# Side-chain changes in a minibinder against a DUF995 protein

The target is a DUF995 domain-containing protein from Rhodobacterales, possibly just one domain of it: MAAILPTTIQAQATCAERSMVVEKLEGRYGEVFAGGGLQNSSSVFEVWFSEEKGTWTILMTRPNGMSCIMASGTNWHEAGPALKTPAGIKS

The starting design is a 93-residue minibinder: SLKDLLLSVIKYMKANAAKFLEGSPDNVRAALAAFDALQSTLENNPNLSMEELEQIKHKLTVEMELVAMGAKDKKETQKIVDEIIARVDKAAQ

Backbone model:
């Protein structure tokens, strides 16, 4: 019986220059930057979405300026204004 | 129908991915896997709603844009992709 550890690393999504990706998101898809964060010192994750169209895109951008689309979809639902939860109380 | 057009587009893109992405074998593999997943969703679910078809259409459109951005001949590939997207968008109206 083979006891070879399964590899968890798969080929990544297609990547392109960030400027090209953003130009398409803002232009054809009408998406705007919603926020981002460092995954680590080398990778920034970005969220883009369109309120009008309901489309959304998750980018991962590397220091070399390449962006990969990690996920995309439709039916984006923003959190509502009722998310103001008092500190320390939940019910 | 929109479903039949989407399937035709997926099959076309799968047949041409290696040509468009020549020199980028990891990108070919990623693109084929993405197109396979979309094709399977369409073929294995005969009662997809228009909303679900629009979701598949959007995902297909995004994947074709990525192929064009990664293509060996980006300008020529983008022209092809833009024409396909225009046809798909028109069929969805």
């Amino acid at each position: 019986m083979a006891a070879i550890l399964p590899t968890t690393i798969q080929a990544q999504a297609t990547c392109a220059e960030r400027s090209m990706v953003v130009e398409k998101l803002e232009g054809r898809y009408g998406e705007v930057f919603a926020g981002g964060g460092l995954q680590n010192s080398s990778s920034v994750f970005e969220v883009w979405f369109s309120e009008e169209k309901g489309t959304w895109t998750i980018l991962m951008t590397r220091p070399n300026g390449m962006s990969c689309i990690m996920a995309s979809g439709t039916n984006w639902h923003e959190a509502g204004p009722a998310l103001k939860t008092p500190a320390g109380i939940k019910s | 129908s929109l479903k039949d057009l989407l399937l035709s587009v997926i099959k076309y893109m799968k047949a041409n991915a290696a040509k468009f992405l020549e020199g980028s074998p990891d990108n070919v593999r990623a693109a084929l896997a993405a197109f396979d997943a979309l094709q399977s969703t369409l073929e294995n679910n005969p009662n997809l709603s228009m909303e679900e078809l629009e979701q598949i259409k959007h995902k297909l459109t995004v994947e074709m844009e990525l192929v064009a951005m990664g293509a060996k001949d980006k300008k020529e590939t983008q022209k092809i992709v833009d024409e396909i997207i225009a046809r798909v968008d028109k069929a969805a109206q």

The site spans a target helix carrying Met20, Val21, Lys24, Arg28 and Tyr29, strand residues including Thr55, Ile69, Ser72 and Gly73, and loops around Thr14 and Thr74. The binder lays its third helix across this surface, with further contacts from its second and fourth helices.

Nothing here is measured in a lab: both structures and outcomes are computed predictions. Each trial makes one change to the working design, meaning the best binder so far.

1. Gly70Ala is predicted to make a far better binder than the starting design. Gly70, in the binder's third helix, has no lasting contact with the target, while alanine just grazes target Cys15 and Ala16. So light a touch hardly explains so large a gain. Alanine favors a helix more than glycine does, so it may also steady the binding helix. The change is carried forward.

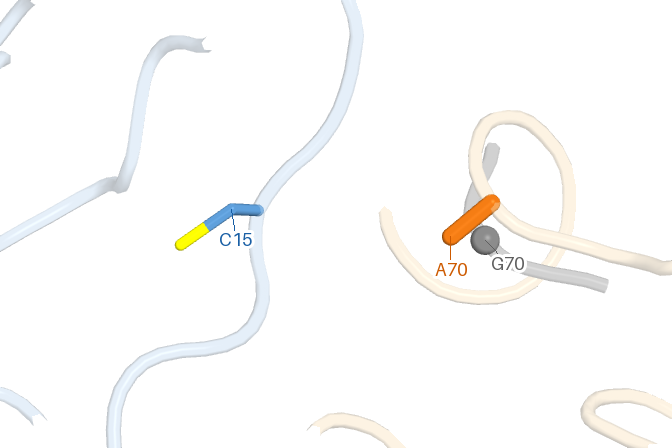
Gly70Ala beside target Cys15, with the old residue in gray, the new side chain in orange and the target in blue. Dashes in these pictures mark polar contacts in a single prediction; the description keeps to bonds found in a majority of the models.

2. Per the model, Ile85Asp probably leaves recognition of the target intact. Isoleucine on the fourth helix brushes target Arg28 and Tyr29, and aspartate brushes only Arg28, forming no salt bridge. Target Tyr29 trades packing with binder Thr61 for Val62 and loses its hydrogen bond to binder Glu65. The working design keeps Ile85.

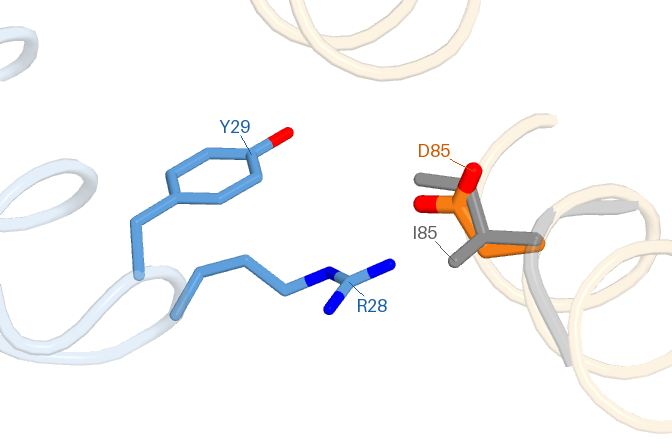
Ile85Asp with target Arg28 and Tyr29.

3. The model estimates that Gln55His makes little difference to binding. Glutamine on the third helix rests against target Thr74, whereas histidine rests against target Gly73 and hydrogen-bonds to Thr74. Either polar side chain seems to suit this spot, and Gln55 stays.

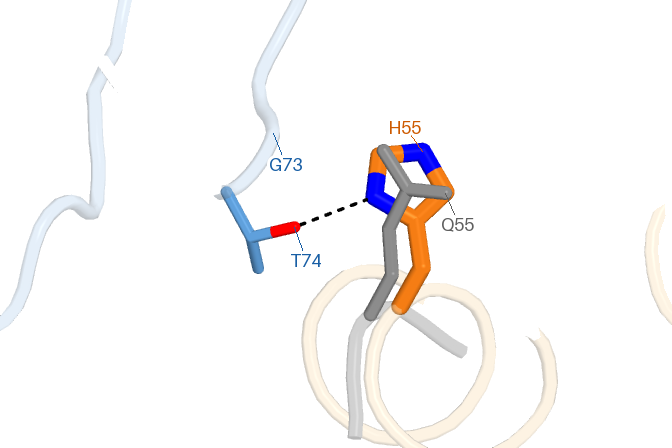
Gln55His with target Gly73 and Thr74.

4. Ala30Thr is a large predicted loss for binding. Both residues sit against target Ala13 from the second helix, but hydrogen bonds disappear elsewhere: binder Asn27 to the backbone of target Cys15, and binder Glu63 to target Thr14. The bulkier, branched threonine may nudge this target loop away from its partners. Ala30 is retained.

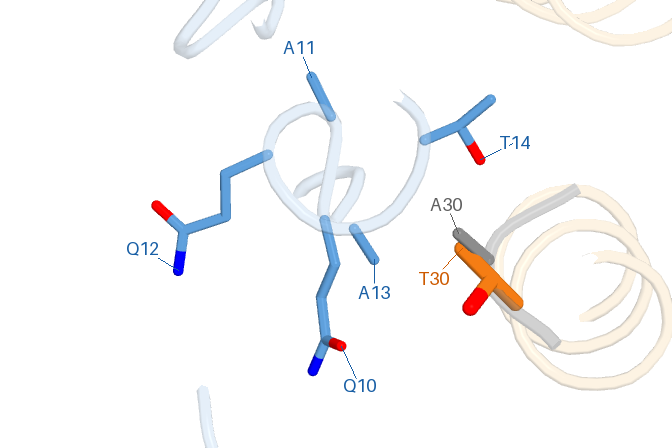
Ala30Thr beside the target stretch from Gln10 to Thr14.

5. The His58Glu variant's modelled grip on the target is far looser than before. Histidine on the third helix nestles among target Tyr29, Thr55, Gly73 and Thr74. The glutamate variant cannot be placed reliably, so its contacts are unknown. A flexible, charged chain is plausibly a poor substitute for a flat ring here, and His58 stays.

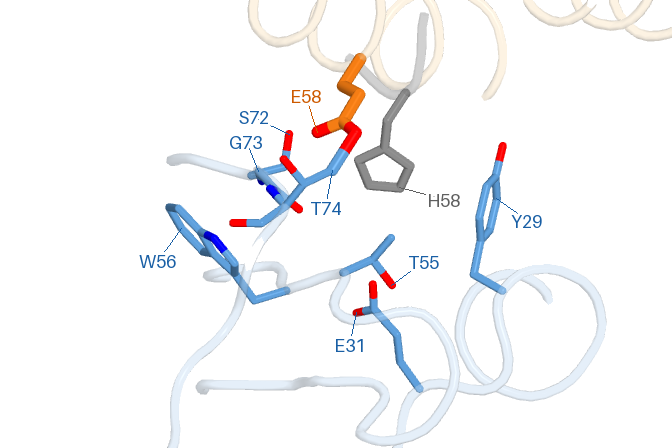
His58Glu with target residues including Tyr29, Thr55, Gly73 and Thr74.

6. Against this target, the Glu65Asp variant is predicted to be a far better binder than the working design. On the third helix, aspartate preserves glutamate's salt bridges to target Lys24 and Arg28 and its hydrogen bond to target Tyr29, and adds packing against Arg28. Tyr29 also gains hydrogen bonds with the backbone of binder Thr61 and Val62, and packs against Val62. The same charge on a shorter chain probably lets the helix settle closer. Asp65 joins the working design.

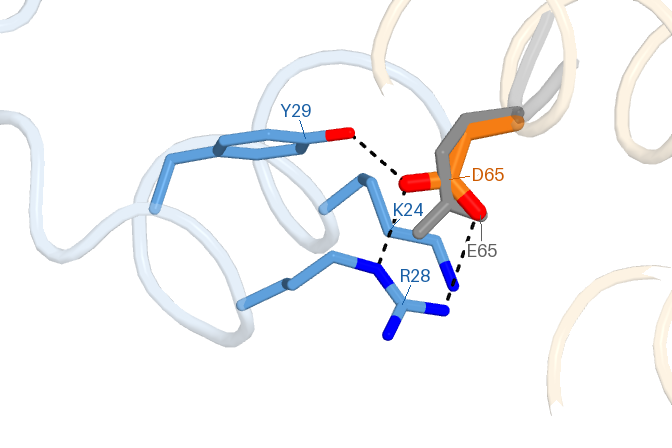
Glu65Asp with target Lys24, Arg28 and Tyr29.

7. According to the model, His58Asn probably impairs recognition severely. In the working design, histidine packs among target Tyr29, Thr55, Gly73 and Thr74 and hydrogen-bonds to the Gly73 backbone. Asparagine holds no consistent contact. Binder Val62 also leaves target Ile69 and Ser72, and binder Glu63 loses its bond to target Thr14. Since a neutral replacement suffers as well as a charged one, the missing ring is the likelier cause. His58 remains.

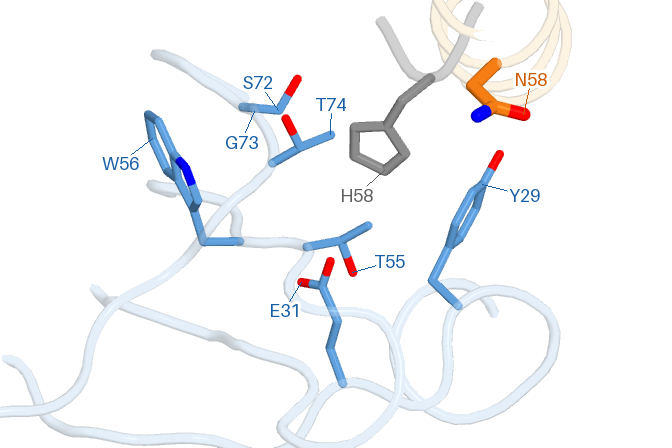
His58Asn with target residues including Tyr29, Thr55, Ser72 and Gly73.

8. The model estimates that Leu66Phe boosts binding. Leucine on the third helix lies against target Thr14 and Ile69, and phenylalanine keeps both while reaching target Val21. Binder Lys59 also gains a hydrogen bond to the backbone of target Ser72. The larger side chain appears to fill this mostly nonpolar patch more fully, and Phe66 is carried forward.

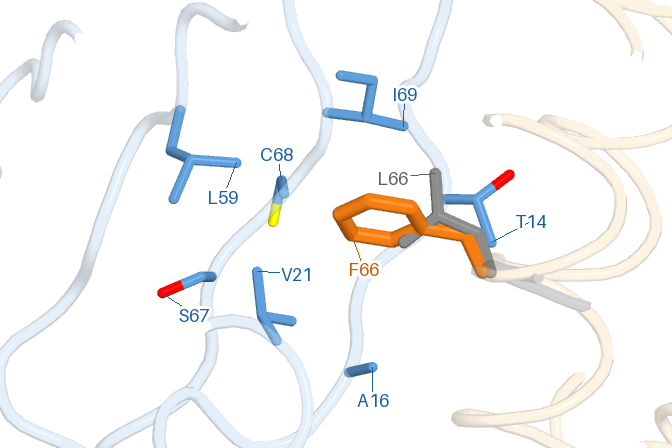
Leu66Phe among target residues including Thr14, Val21 and Ile69.

9. Lys74Val is predicted to be binding-neutral. Lysine on the fourth helix leans on target Met20, which the shorter valine only skims. That packing seems to contribute little, and the working design keeps Lys74.

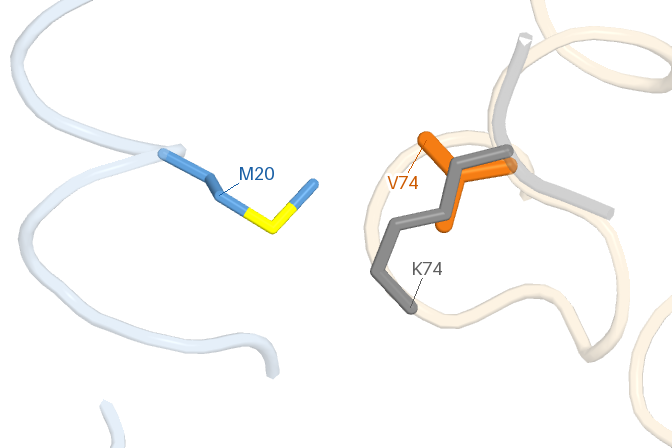
Lys74Val beside target Met20.

10. The Glu51Ala variant's computed grip is no tighter or looser than before. Glutamate, early in the third helix, makes only glancing contact with target Asn75 in the working design, and alanine makes none that persists. There is apparently little to lose at this edge. Glu51 stays.

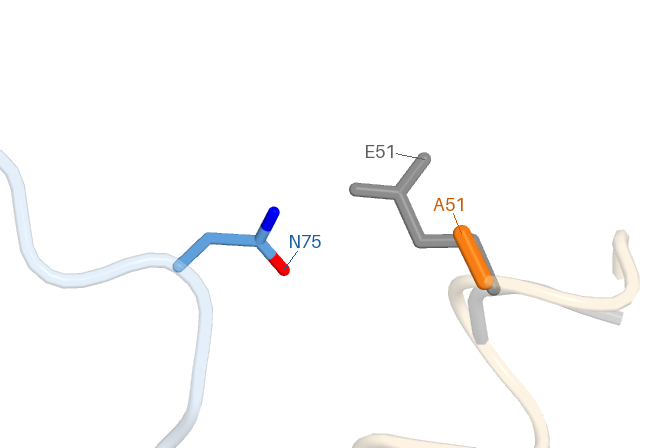
Glu51Ala beside target Asn75.

11. The Met69Glu variant is expected to be a worse binder than the working design. Methionine on the third helix lies across target Met20, Val21 and Lys24. Glutamate keeps Met20 and forms a salt bridge with Lys24, but gives up the other packing. Although binder Phe66 picks up target Leu59 and Cys68, the new contacts apparently cannot repay the lost nonpolar cover. Met69 is retained.

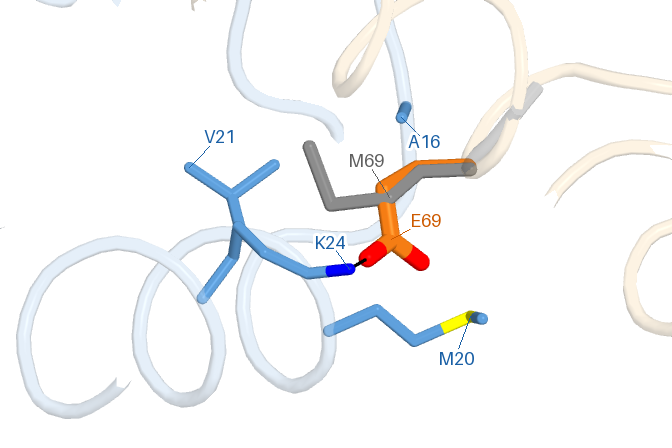
Met69Glu with target Ala16, Met20, Val21 and Lys24.

12. Per the model, Ala70Trp probably does great harm to recognition. Where alanine grazes target Cys15 and Ala16, tryptophan presses on target Thr14 and hydrogen-bonds to the Cys15 backbone. Binder Asn27 loses those very contacts, and binder Ala30 parts from target Gln12, though binder Phe66 gains Cys15 and Ala16. The big ring seems to crowd the second helix off the target loop. Ala70 stays.

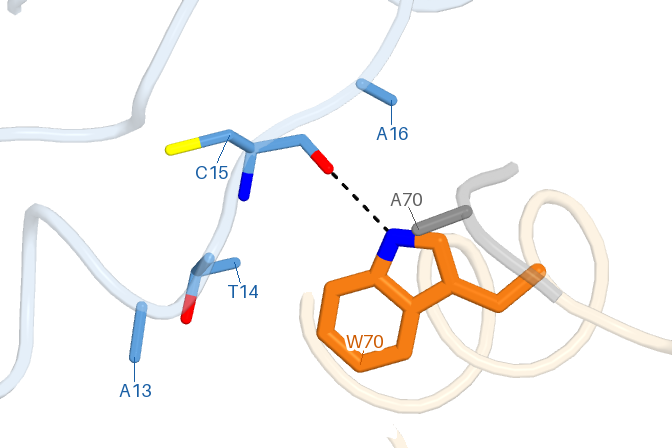
Ala70Trp beside target Ala13, Thr14, Cys15 and Ala16.

13. By the model's estimate, Thr61Met leaves binding about the same. Methionine at this third-helix position loses threonine's packing against target Tyr29 but keeps the hydrogen bond to it. That bond comes from the binder's backbone, which may explain why the side chain can vary. Thr61 remains.

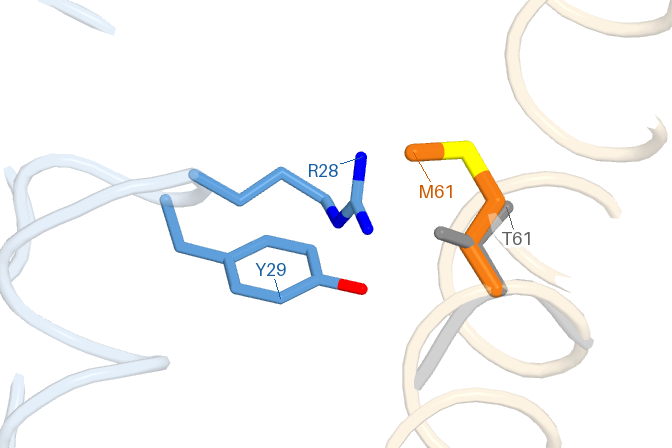
Thr61Met with target Arg28 and Tyr29.

14. Gln55His, now tried with Asp65 and Phe66 in the binder, is predicted to be neutral for binding. As in trial 3, packing against target Thr74 gives way to packing against target Gly73 and a hydrogen bond to Thr74. The trade still looks even, so Gln55 stays.

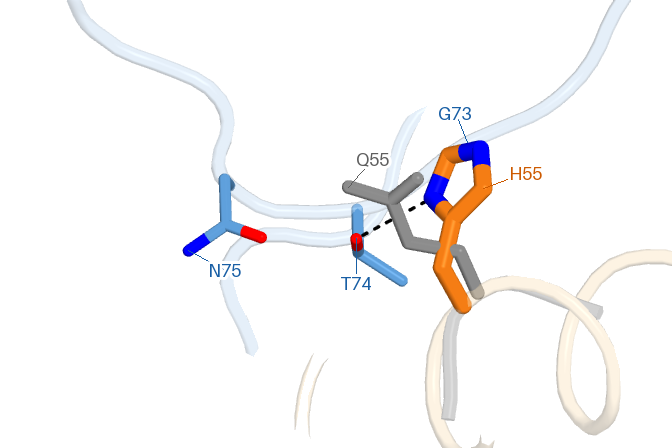
Gln55His with target Gly73, Thr74 and Asn75.

15. With Gln55Glu, the modelled grip is about as tight as before. Glutamate keeps glutamine's contact with target Thr74, adds target Gly73, and hydrogen-bonds to both the backbone and side chain of Thr74. The extra bonds bring no clear benefit, perhaps because they only replace bonds to water. The change is not kept.

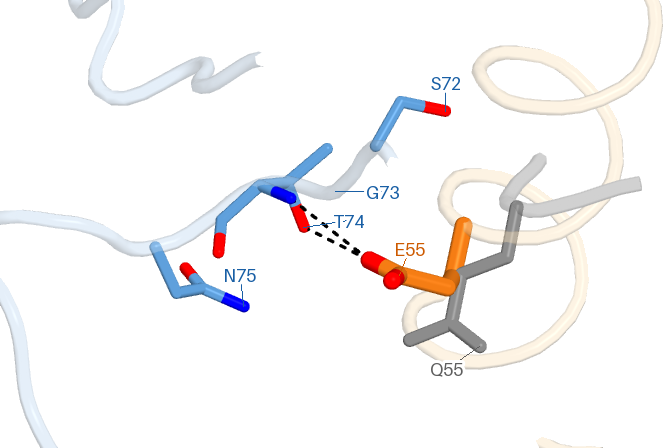
Gln55Glu beside the target stretch from Ser72 to Asn75.

16. The Asn27Tyr variant is predicted to be as good a binder as the working design. Asparagine on the second helix touches target Thr14 and hydrogen-bonds to the backbone of target Cys15. Tyrosine drops the bond but packs against both residues, which may compensate. Asn27 is retained.

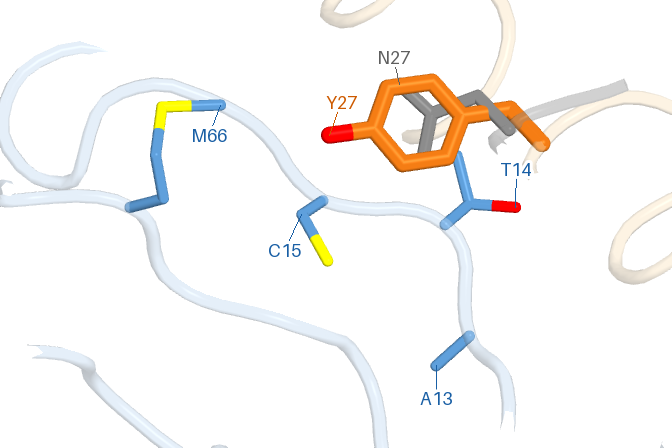
Asn27Tyr with target Ala13, Thr14, Cys15 and Met66.

17. The model suggests that Arg29Ala leaves recognition intact. Arginine and alanine alike make only faint contact with target Gln12 from the second helix, so the long, charged side chain seems to add little at the interface. The working design keeps Arg29.

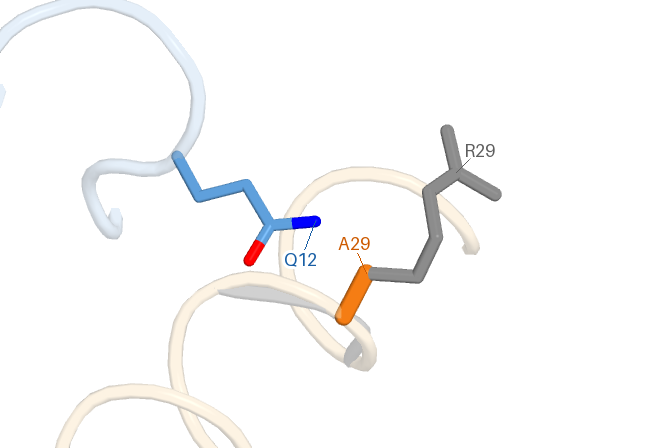
Arg29Ala beside target Gln12.

18. The model estimates that Asp65Tyr sharply diminishes binding. Aspartate pairs with the positive charges of target Lys24 and Arg28 and hydrogen-bonds to target Tyr29. The tyrosine variant yields no trustworthy bound arrangement to inspect. Losing the negative charge and adding a bulky ring probably both count against it, though this trial cannot separate the two. Asp65 stays.

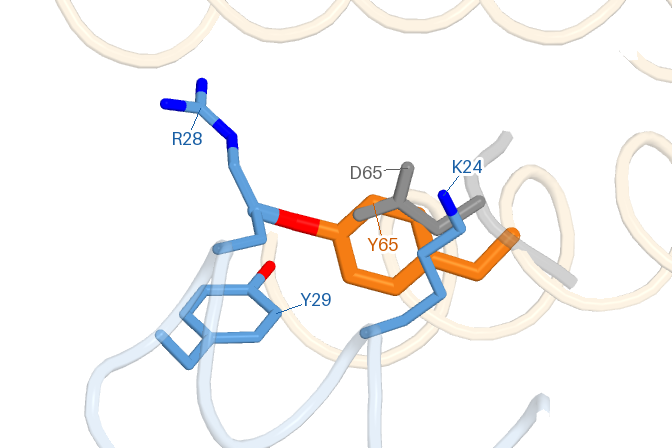
Asp65Tyr with target Lys24, Arg28 and Tyr29.

19. Thr61Val is computed to be binding-neutral. Valine has nearly threonine's shape and preserves both the packing against target Tyr29 and the bond to it from the binder's backbone. Together with Thr61Met, this suggests that the threonine hydroxyl is dispensable. Thr61 remains.

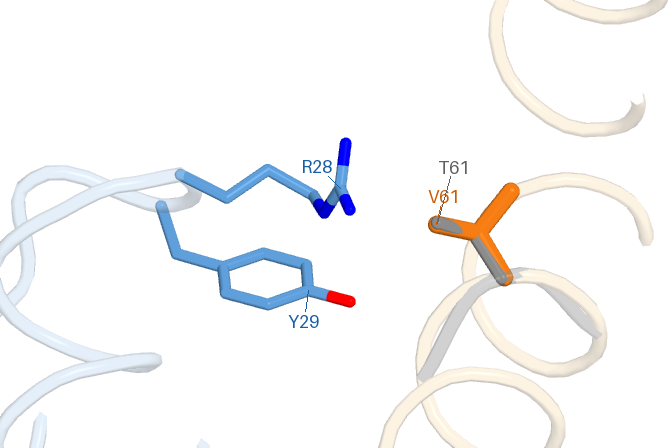
Thr61Val with target Arg28 and Tyr29.

The best design overall carries Gly70Ala, Glu65Asp and Leu66Phe. It is predicted to bind far better than the start, and its interface is modelled with confidence.

Its sequence is: SLKDLLLSVIKYMKANAAKFLEGSPDNVRAALAAFDALQSTLENNPNLSMEELEQIKHKLTVEMDFVAMAAKDKKETQKIVDEIIARVDKAAQ

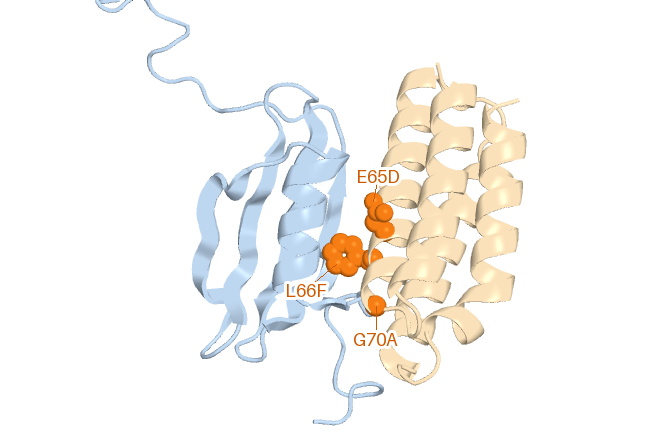
The final complex, with the target in pale blue, the binder in pale orange and the side chains that differ from the start as orange spheres.

## What this target wants from a binder

The predictions favor an interface carried by the binder's third helix. At binder position 58 they favor histidine, whose ring fits among target Tyr29, Thr55, Gly73 and Thr74. Position 65 does best with a short acidic side chain facing target Lys24, Arg28 and Tyr29, with aspartate well ahead of glutamate. Nonpolar packing completes the core: phenylalanine at 66 against target Thr14, Val21 and Ile69, and methionine at 69 across target Met20, Val21 and Lys24.

Beside the target stretch from Gln12 to Ala16, the predictions favor alanine at binder positions 30 and 70. Threonine at 30 and tryptophan at 70 appear to disturb neighboring contacts, while glycine at 70 seems to offer too little. The model also disfavors glutamate or asparagine at 58, tyrosine at 65, and glutamate at 69, even though the last makes a salt bridge.

Binder positions 27, 29, 51, 55, 61, 74 and 85 tolerate the replacements tried, with no clear predicted gain or loss. Across the series, an added hydrogen bond or salt bridge is no guarantee of better predicted binding, and the changes that help are modest adjustments of size along the main binding helix.